# Reshaping an antibody against a HicB-like antitoxin

Our target was a HicB-like antitoxin domain-containing protein: MEFTAVYIEVPEGFIAFVEELPGVNTQGETLQEARENLQEATAMVLEANRELAEQSLAGKTVVKEQFVPVP

The starting antibody Fv, numbered sequentially along each chain: VH: QVQLQQSGAEVKKPGSSVKVSCKASGGSFLLLQISWVRQAPGQGLEWMGGINPFFDTANYAQKFQGRVTITADESTSTAYMELSSLRSEDTAVYYCAQIKSNHYYFDYWGKGTLVTVSS VL: SYVLTQPPSASGTPGQRVAISCSGSNSNIGRYIVHWYQQLPGAAPKLLIYSNNKRASGVPDRFSGSNSGTSASLAISRLQSEDEADYYCAAADVLKYTWVFGGGTKVTVL

Structure prediction before any mutation:
């Protein structure tokens, strides 16, 4: 699965967000800064979701596998 | 470097409302996300809510839902926090702070606004 | 709602190490991003440690943070008189975009 980053130019820089991840947004004074900040924010949200799911799995016997969804 | 200038101290009666301002300078207002944190005398910090001025979206701590309204005015680079139905336990210093959204912390802080609620 | 508990006070003499714990109302503080703030008397809070263990710009290396998954901790090594302040842990819920502060710890330098 690939995410879509959106960068909106404003007079002072860029607003950045990920279309597929509601609530992930950030900003930067340059496009490069906005990219880097968005990478960091996205990683934190994905890790938080993973931790929440892992909490629900405590004490269960599970099978895990890598999954790459087809568009 | 971002600076946050807050409005002056206020004395209010129970049941009234207060609106505290937070003017941003030294940075780009649409690039800021602003949070509000209060501190009662001798007590700890309490997060109240925040706003993203570009999307004009606010969110609130559950405790304050229904009593607090957070707004932003792009033309003056100013965020506002309005707290209604004031009680004596709302006596506190009210801070605004810039949210560093890629790290989820409060970066630049205003100096605080003392709101005193007394009859 | 999530509650963070800190000891109300801690003390040490100059040169000692002081540690401050921060524990959540459940055993899973590790799912949150933990930050630490310093508040000097009469001042606004200041970011000290972010993302569990990273020092904010200009913060001396004698300040360190950790998050074991069940407890977070701030340590001050080589304690100095200027470290006398209130210290707050904060948990960021990155999914809800909300924050909770601990009750604060007053550090006294004896």
């Amino acid at each position: 699965m690939e995410f879509t980053a959106v960068y909106i130019e404003v007079p002072e820089g860029f607003i950045a967000f990920v279309e597929e991840l509601p609530g992930v947004n950030t900003q930067g004074e340059t496009l490069q800064e906005a990219r880097e900040n968005l990478q960091e924010a996205t990683a934190m949200v994905l890790e938080a979701n993973r931790e929440l799911a892992e909490q629900s799995l405590a004490g269960k016997t599970v099978v895990k596998e890598q999954f790459v969804p087809v568009p | 470097q971002v600076q946050l200038q807050q409005s002056g101290a206020e004395v209010k009666k129970p049941g009234s409302s207060v609106k505290v301002s937070c003017k941003a300078s030294g940075g780009s207002f649409l690039l800021l996300q602003i949070s509000w944190v209060r501190q009662a005398p001798g007590q700890g910090l309490e997060w109240m809510g925040g706003i993203n001025p570009f999307f004009d979206t606010a969110n609130y701590a559950q405790k304050f839902q229904g009593r607090v309204t957070i707004t932003a005015d792009e033309s003056t680079s100013t965020a506002y926090m309005e707290l209604s139905s004031l009680r004596s336990e709302d006596t506190a210093v009210y801070y605004c702070a810039q949210i560093k959204s890629n790290h989820y912390y409060f970066d630049y802080w205003g100096k605080g606004t003392l709101v005193t609620v007394s009859s | 709602s999530y509650v963070l508990t800190q000891p109300p006070s801690a003390s040490g003499t100059p040169g000692q190490r002081v540690a401050i714990s921060c524990s959540g109302s459940n055993s899973n503080i590790g799912r949150y991003i933990v930050h630490w703030y310093q508040q000097l008397p009469g001042a606004a809070p200041k970011l000290l440690i972010y993302s569990n263990n990273k020092r904010a710009s200009g913060v001396p290396d004698r300040f360190s943070g950790s998050n074991s998954g069940t407890s977070a901790s701030l340590a001050i090594s080589r304690l100095q008189s200027e470290d006398e302040a209130d210290y707050y842990c904060a948990a960021a819920d990155v999914l809800k975009y909300t924050w909770v502060f601990g009750g604060g710890t007053k550090v006294t330098v004896l």

Every structure and outcome here was computed rather than measured, with each change judged by how a model rated the predicted interface.

## Heavy Phe54Pro and Asn102Thr, light Leu95Tyr

Our first candidate, combining these three changes, was predicted to be harmful. Heavy Phe54 had covered the target's hydrophobic Ile8, Val10 and Ile15, heavy Asn102 had hydrogen-bonded to target Asn37 and Glu40, and light Leu95 had touched target Ala48 and Asn49. The candidate could not be placed reliably, so we kept the starting design as our template, the best so far.

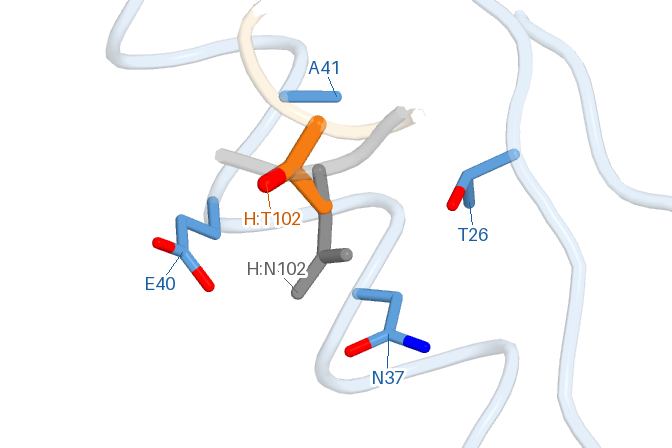
Heavy Asn102Thr near target Asn37 and Glu40, with old side chains gray, new ones orange and target residues blue in all close-ups. The close-ups each come from a single predicted structure, whose polar contacts are dashed; some don't hold up in repeat predictions, and the text doesn't count them.

## Heavy Asn102Trp, light Val94Phe

These two aromatics brought a predicted loss. Tryptophan replaced the amide bonded to target Asn37 and Glu40, and phenylalanine replaced a small side chain beside target Val45 and Ala48. Crowding was plausible, but the pose was too uncertain to tell.

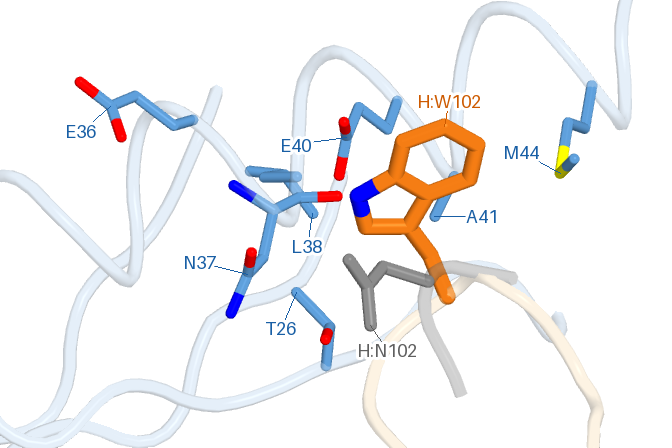
Heavy Asn102Trp, laid onto the earlier design's pose, near target Asn37 and Glu40.

## Heavy Leu31Ile and Ser101Trp

This pair was predicted to be harmful. Heavy Leu31 had rested against target Glu12, Gln27 and Glu29, while heavy Ser101 had hydrogen-bonded to target Thr26 and Gln27. Tryptophan could hardly mimic a small hydroxyl, though we had no dependable structure to check.

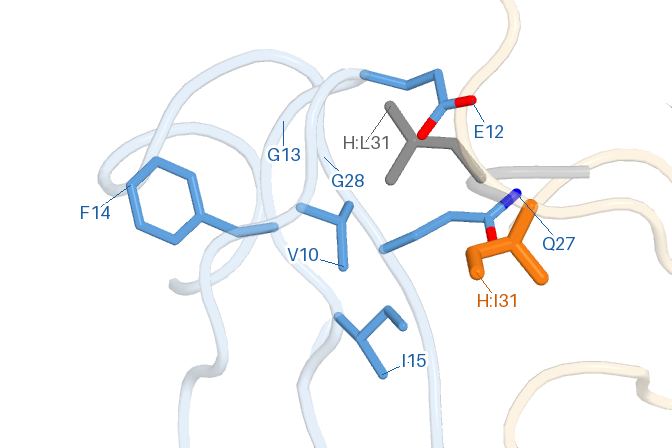
Heavy Leu31Ile near target Glu12 and Gln27.

## Heavy Gly27Arg and Tyr104Phe

Together, these changes produced a large predicted gain. In CDR-H1, heavy Gly27 had made no lasting contact, whereas arginine formed a salt bridge with Glu29 in a target loop. In CDR-H3, heavy Phe104 kept tyrosine's contact with target Met44, a hydrophobic partner with little need for a hydroxyl. Heavy Ser28 also gained a hydrogen bond to the target's Pro11 backbone. We could not divide the credit, and both changes entered the template.

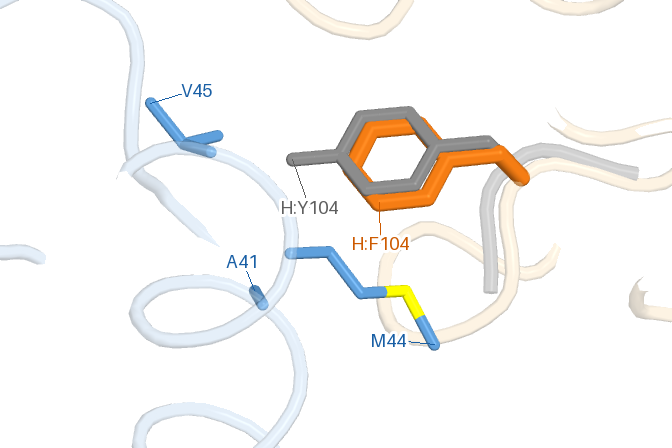
Heavy Tyr104Phe near target Ala41, Met44 and Val45.

## Light Arg31Tyr

On its own, this CDR-L1 change was predicted to be helpful. The template's arginine had leaned on target Gln55, while tyrosine lay against target Ala48 and Leu52. A ring probably suited that nonpolar stretch of helix better than a charged side chain. Light Leu95 also traded target Leu52 for Val45. We carried the tyrosine forward.

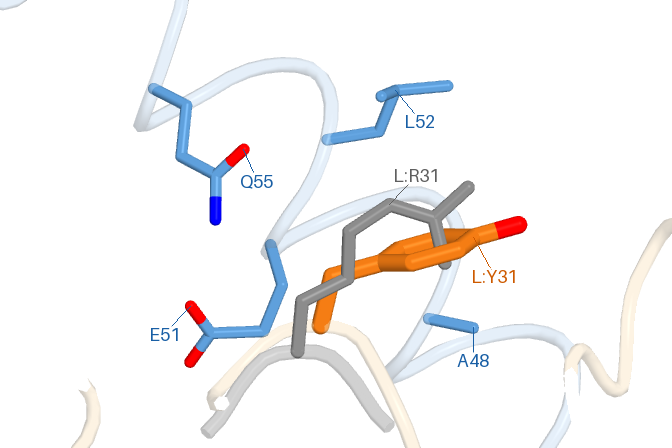
Light Arg31Tyr near target Ala48, Leu52 and Gln55.

## Heavy Arg27Pro, Ser101Asn and Asn102Ser

Here the predicted loss was large. Proline gave up the salt bridge to target Glu29. Heavy Asn101 moved its hydrogen bonding from target Thr26 and Gln27 to Asn25, and heavy Ser102 still touched target Asn37 but no longer bonded to it or Glu40. Keeping CDR-H3 polar had not preserved its bonding partners.

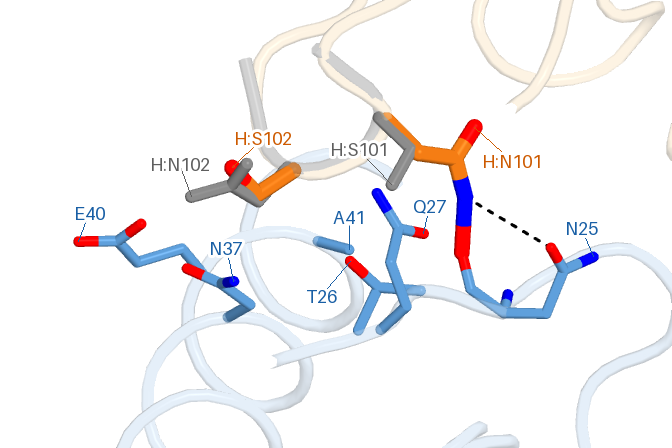
Heavy Asn102Ser and Ser101Asn near target Asn25, Thr26, Asn37 and Glu40.

## Heavy Leu31Arg, light Leu95Phe

The candidate with these changes was predicted to be harmful. Heavy Arg31 added hydrogen bonds to target Gln27 and the nearby backbone, but heavy Arg27 lost its salt bridge, perhaps because the arginines competed for space. Light Phe95 merely grazed target Asn49, where leucine had also reached Val45 and Ala48. New bonds did not guarantee a better interface.

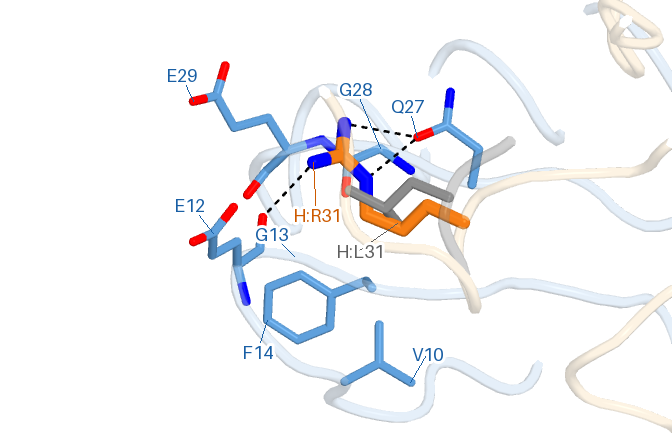
Heavy Leu31Arg near target Glu12, Gln27, Gly28 and Glu29.

## Heavy Ser28Tyr and Phe54Thr

A predicted loss followed this pair. Heavy Tyr28 spread over target Val10, Pro11 and Glu12, but lost serine's bond to the Pro11 backbone. Heavy Thr54 reached only target Ile15, probably being too small to cover Ile8 and Val10 as the ring had.

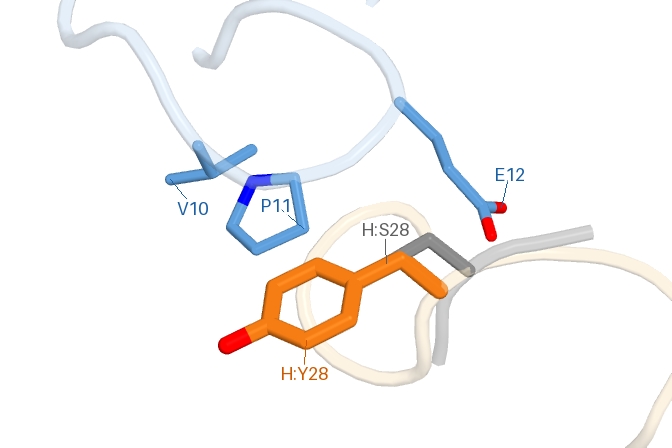
Heavy Ser28Tyr near target Val10, Pro11 and Glu12.

## Heavy Leu31Ile, light Ile33Thr

These modest-looking changes gave a large predicted loss. Heavy Ile31, branching closer to the backbone than leucine, exchanged target Val10 and Gly13 for Ile15 while keeping Gln27. The more polar light Thr33 hardly reached target Met44, which isoleucine had pressed against. Either could have been responsible.

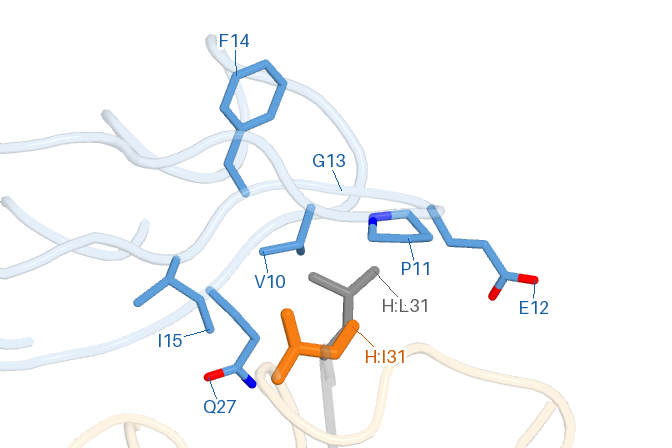
Heavy Leu31Ile near target Val10, Gly13, Ile15 and Gln27.

## Heavy Asn52Asp and Phe54Tyr, light Ile33Val

This trio was predicted to be helpful. Heavy Tyr54 still covered target Ile8, Val10 and Ile15, and light Val33 kept a nonpolar contact with target Met44. Heavy Asp52, however, lost the hydrogen bond to target Asn25, and heavy Gln33 lost its bonds to target Asn25 and Gln27. The contacts did not explain the gain, but all three changes joined the template.

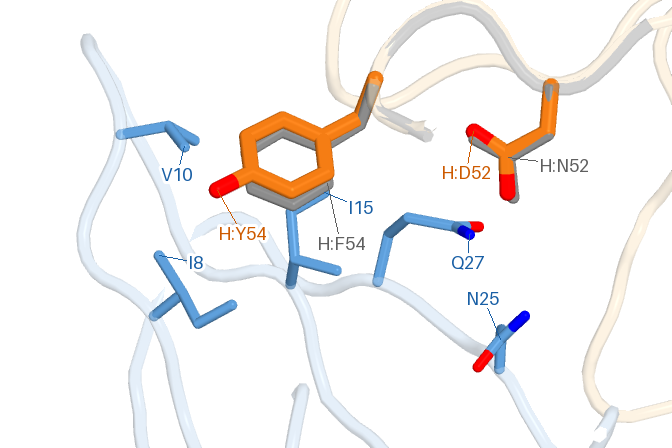
Heavy Phe54Tyr and Asn52Asp near target Ile8, Val10, Ile15 and Asn25.

## Heavy Phe55Leu, light Asn28Tyr and Leu95Met

The predicted loss from this set was large. Heavy Phe55 had rested on target Ile15 and Asn25, light Asn28 had only brushed target Gln55, and light Leu95 had spanned target Val45, Ala48 and Asn49. With no trustworthy pose, we could not see what the replacements did.

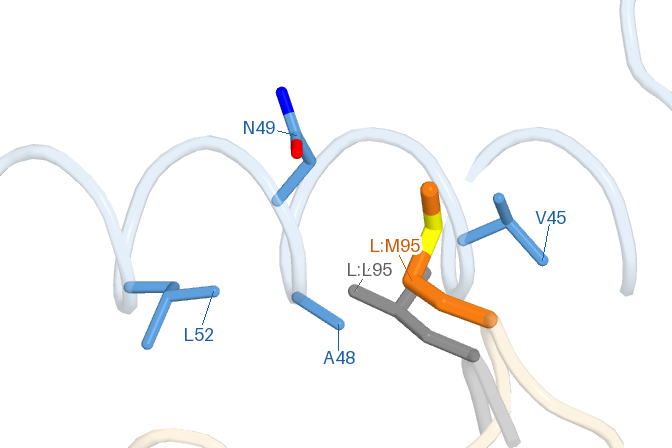
Light Leu95Met near target Val45, Ala48 and Asn49.

## Heavy Asp52Phe and Tyr54His

These CDR-H2 changes were predicted to be very harmful. Phenylalanine added bulk near the polar target residues Asn25 and Gln27, while histidine offered the target's Ile8, Val10 and Ile15 a smaller, more polar ring. Both were plausible mismatches, though the binding mode remained unresolved.

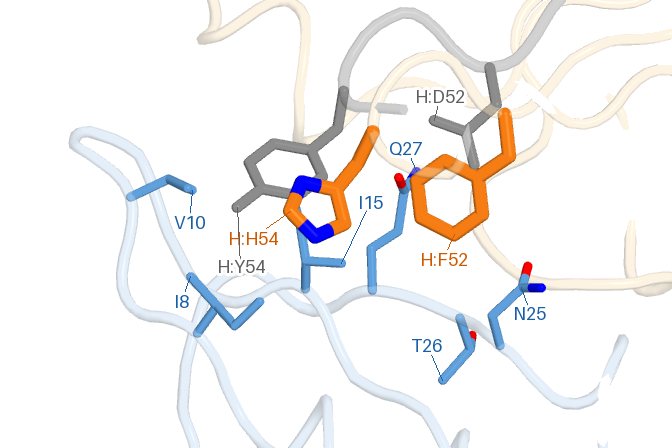
Heavy Tyr54His and Asp52Phe near target Ile8, Val10, Ile15 and Asn25.

## Heavy Phe55Trp, light Leu95Tyr

Enlarging both side chains led to a predicted loss. Heavy Trp55 kept target Ile15 and reached Ile8 and Phe17, but left Asn25. Light Tyr95, like phenylalanine earlier, let go of target Val45 and Ala48, suggesting that rings fitted this part of the helix poorly.

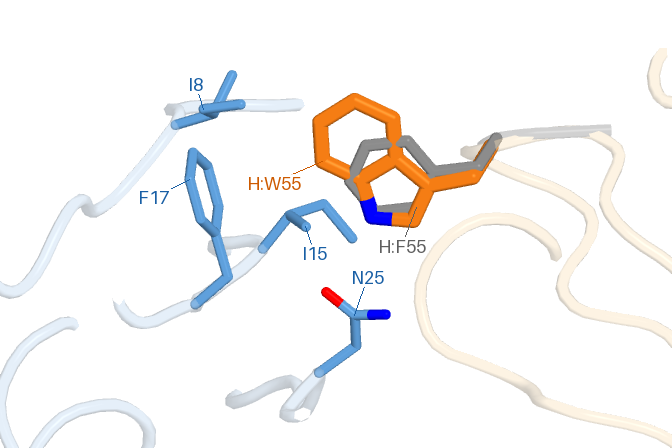
Heavy Phe55Trp near target Ile8, Ile15, Phe17 and Asn25.

## Heavy Tyr54Phe, Phe55Tyr and Phe104Arg

This candidate was predicted to be harmful. Heavy Phe54 kept the same partners, but heavy Tyr55 lost target Asn25. Heavy Arg104 retained target Met44 and lost Ala41, bringing a charge to a nonpolar spot that probably preferred the ring.

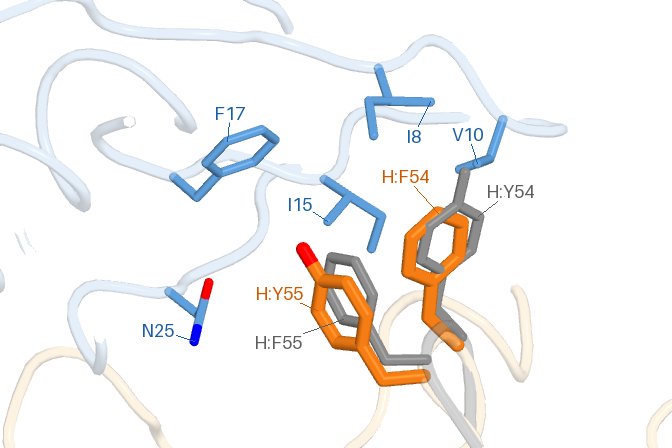
Heavy Tyr54Phe and Phe55Tyr near target Ile8, Val10, Ile15 and Asn25.

## Heavy Phe104Val, light Val94Leu

Shrinking one side chain and lengthening the other caused a large predicted loss. Heavy Phe104 had covered target Ala41 and Met44, and light Val94 had met target Val45. The new pose was unreliable, but since both replacements were hydrophobic, shape seemed the likelier problem.

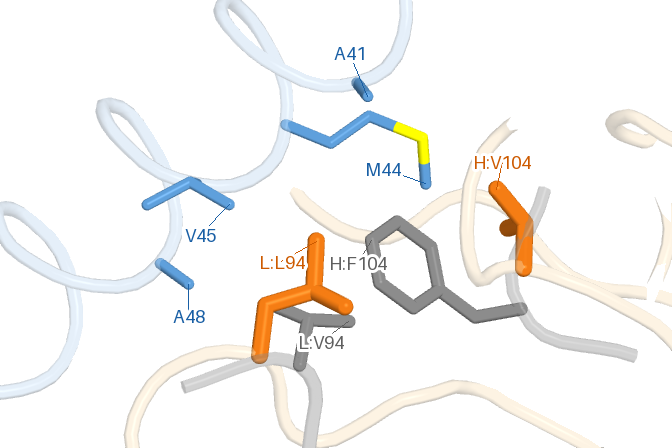
Light Val94Leu and heavy Phe104Val near target Ala41, Met44 and Val45.

## Heavy Leu30Ser and Tyr54Phe

We saw a predicted loss with this pair. Heavy residue 30 only skimmed the target before and after, and heavy Phe54 still covered target Ile8, Val10 and Ile15. The contacts offered no clear explanation.

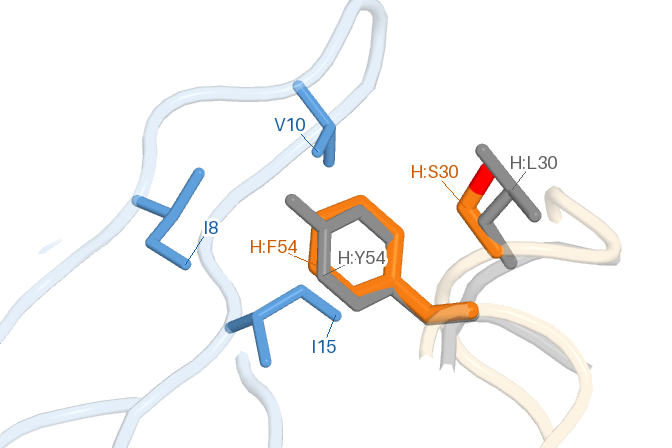
Heavy Tyr54Phe and Leu30Ser near target Ile8, Val10 and Ile15.

## Heavy Leu31Val and Ser101Phe

These changes were predicted to be strongly harmful. Valine shortened a side chain that had touched target Gly13, Gln27 and Glu29, and phenylalanine removed the hydroxyl bonded to target Thr26 and Gln27. No convincing pose emerged.

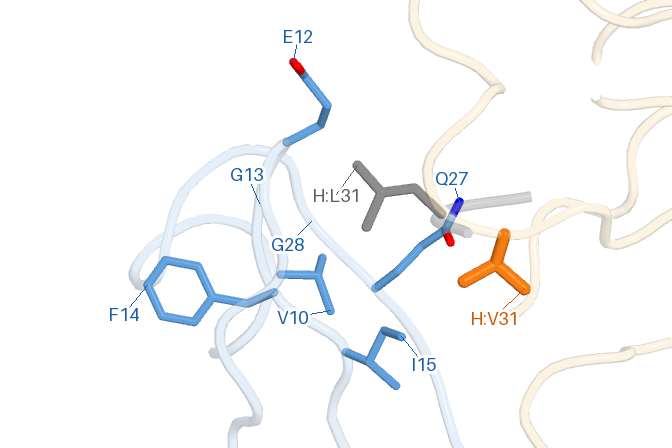
Heavy Leu31Val near target Gly13 and Gln27.

## Heavy Ser101Phe

By itself, this change gave a large predicted loss. The ring lay against target Asn25, Thr26 and Gln27, but serine's hydrogen bonds were gone, and light Val94 lost target Val45. We inferred that bulk could not replace those bonds, and that this change could have accounted for the previous result.

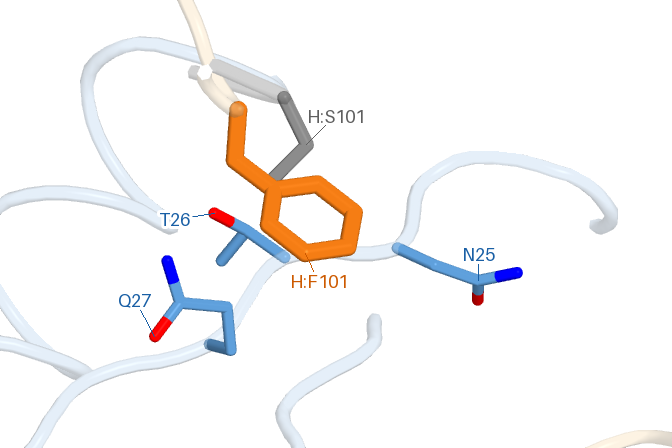
Heavy Ser101Phe near target Asn25, Thr26 and Gln27.

## The resulting design

The best design carried heavy Gly27Arg, Asn52Asp, Phe54Tyr and Tyr104Phe with light Arg31Tyr and Ile33Val. It had a confidently modelled interface and a large predicted gain over the start.

Its sequence was: VH: QVQLQQSGAEVKKPGSSVKVSCKASGRSFLLLQISWVRQAPGQGLEWMGGIDPYFDTANYAQKFQGRVTITADESTSTAYMELSSLRSEDTAVYYCAQIKSNHFYFDYWGKGTLVTVSS VL: SYVLTQPPSASGTPGQRVAISCSGSNSNIGYYVVHWYQQLPGAAPKLLIYSNNKRASGVPDRFSGSNSGTSASLAISRLQSEDEADYYCAAADVLKYTWVFGGGTKVTVL

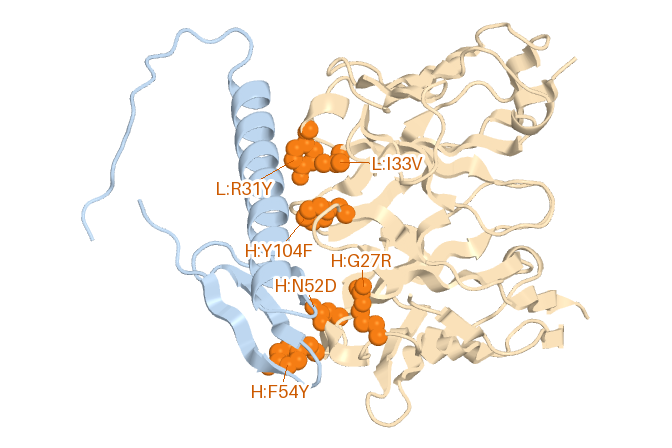
The whole final complex, with the target pale blue, the binder pale orange and side chains that differ from the start as orange spheres.

## What this target wanted

Along the target's helical surface, the predictions favored well-fitted hydrophobic contacts: heavy Phe104 and light Val33 at Met44, light Val94 and Leu95 at Val45, and light Tyr31 at Ala48 and Leu52. On the target's strands, they favored rings at heavy 54 and 55 over the Ile15 patch, with leucine at heavy 31 beside Gln27.

The favored polar contacts were specific: heavy Ser101 with target Thr26 and Gln27, heavy Asn102 with target Asn37 and Glu40, heavy Ser28 with the target's Pro11 backbone, and a positive heavy Arg27 facing target Glu29.

The predictions argued most directly against a bulky ring at heavy 101. With less certainty, because those changes came in groups, they also disfavored replacing heavy Leu31 or Asn102, shrinking the rings at heavy 54, 55 or 104, and putting aromatics at light 94 or 95.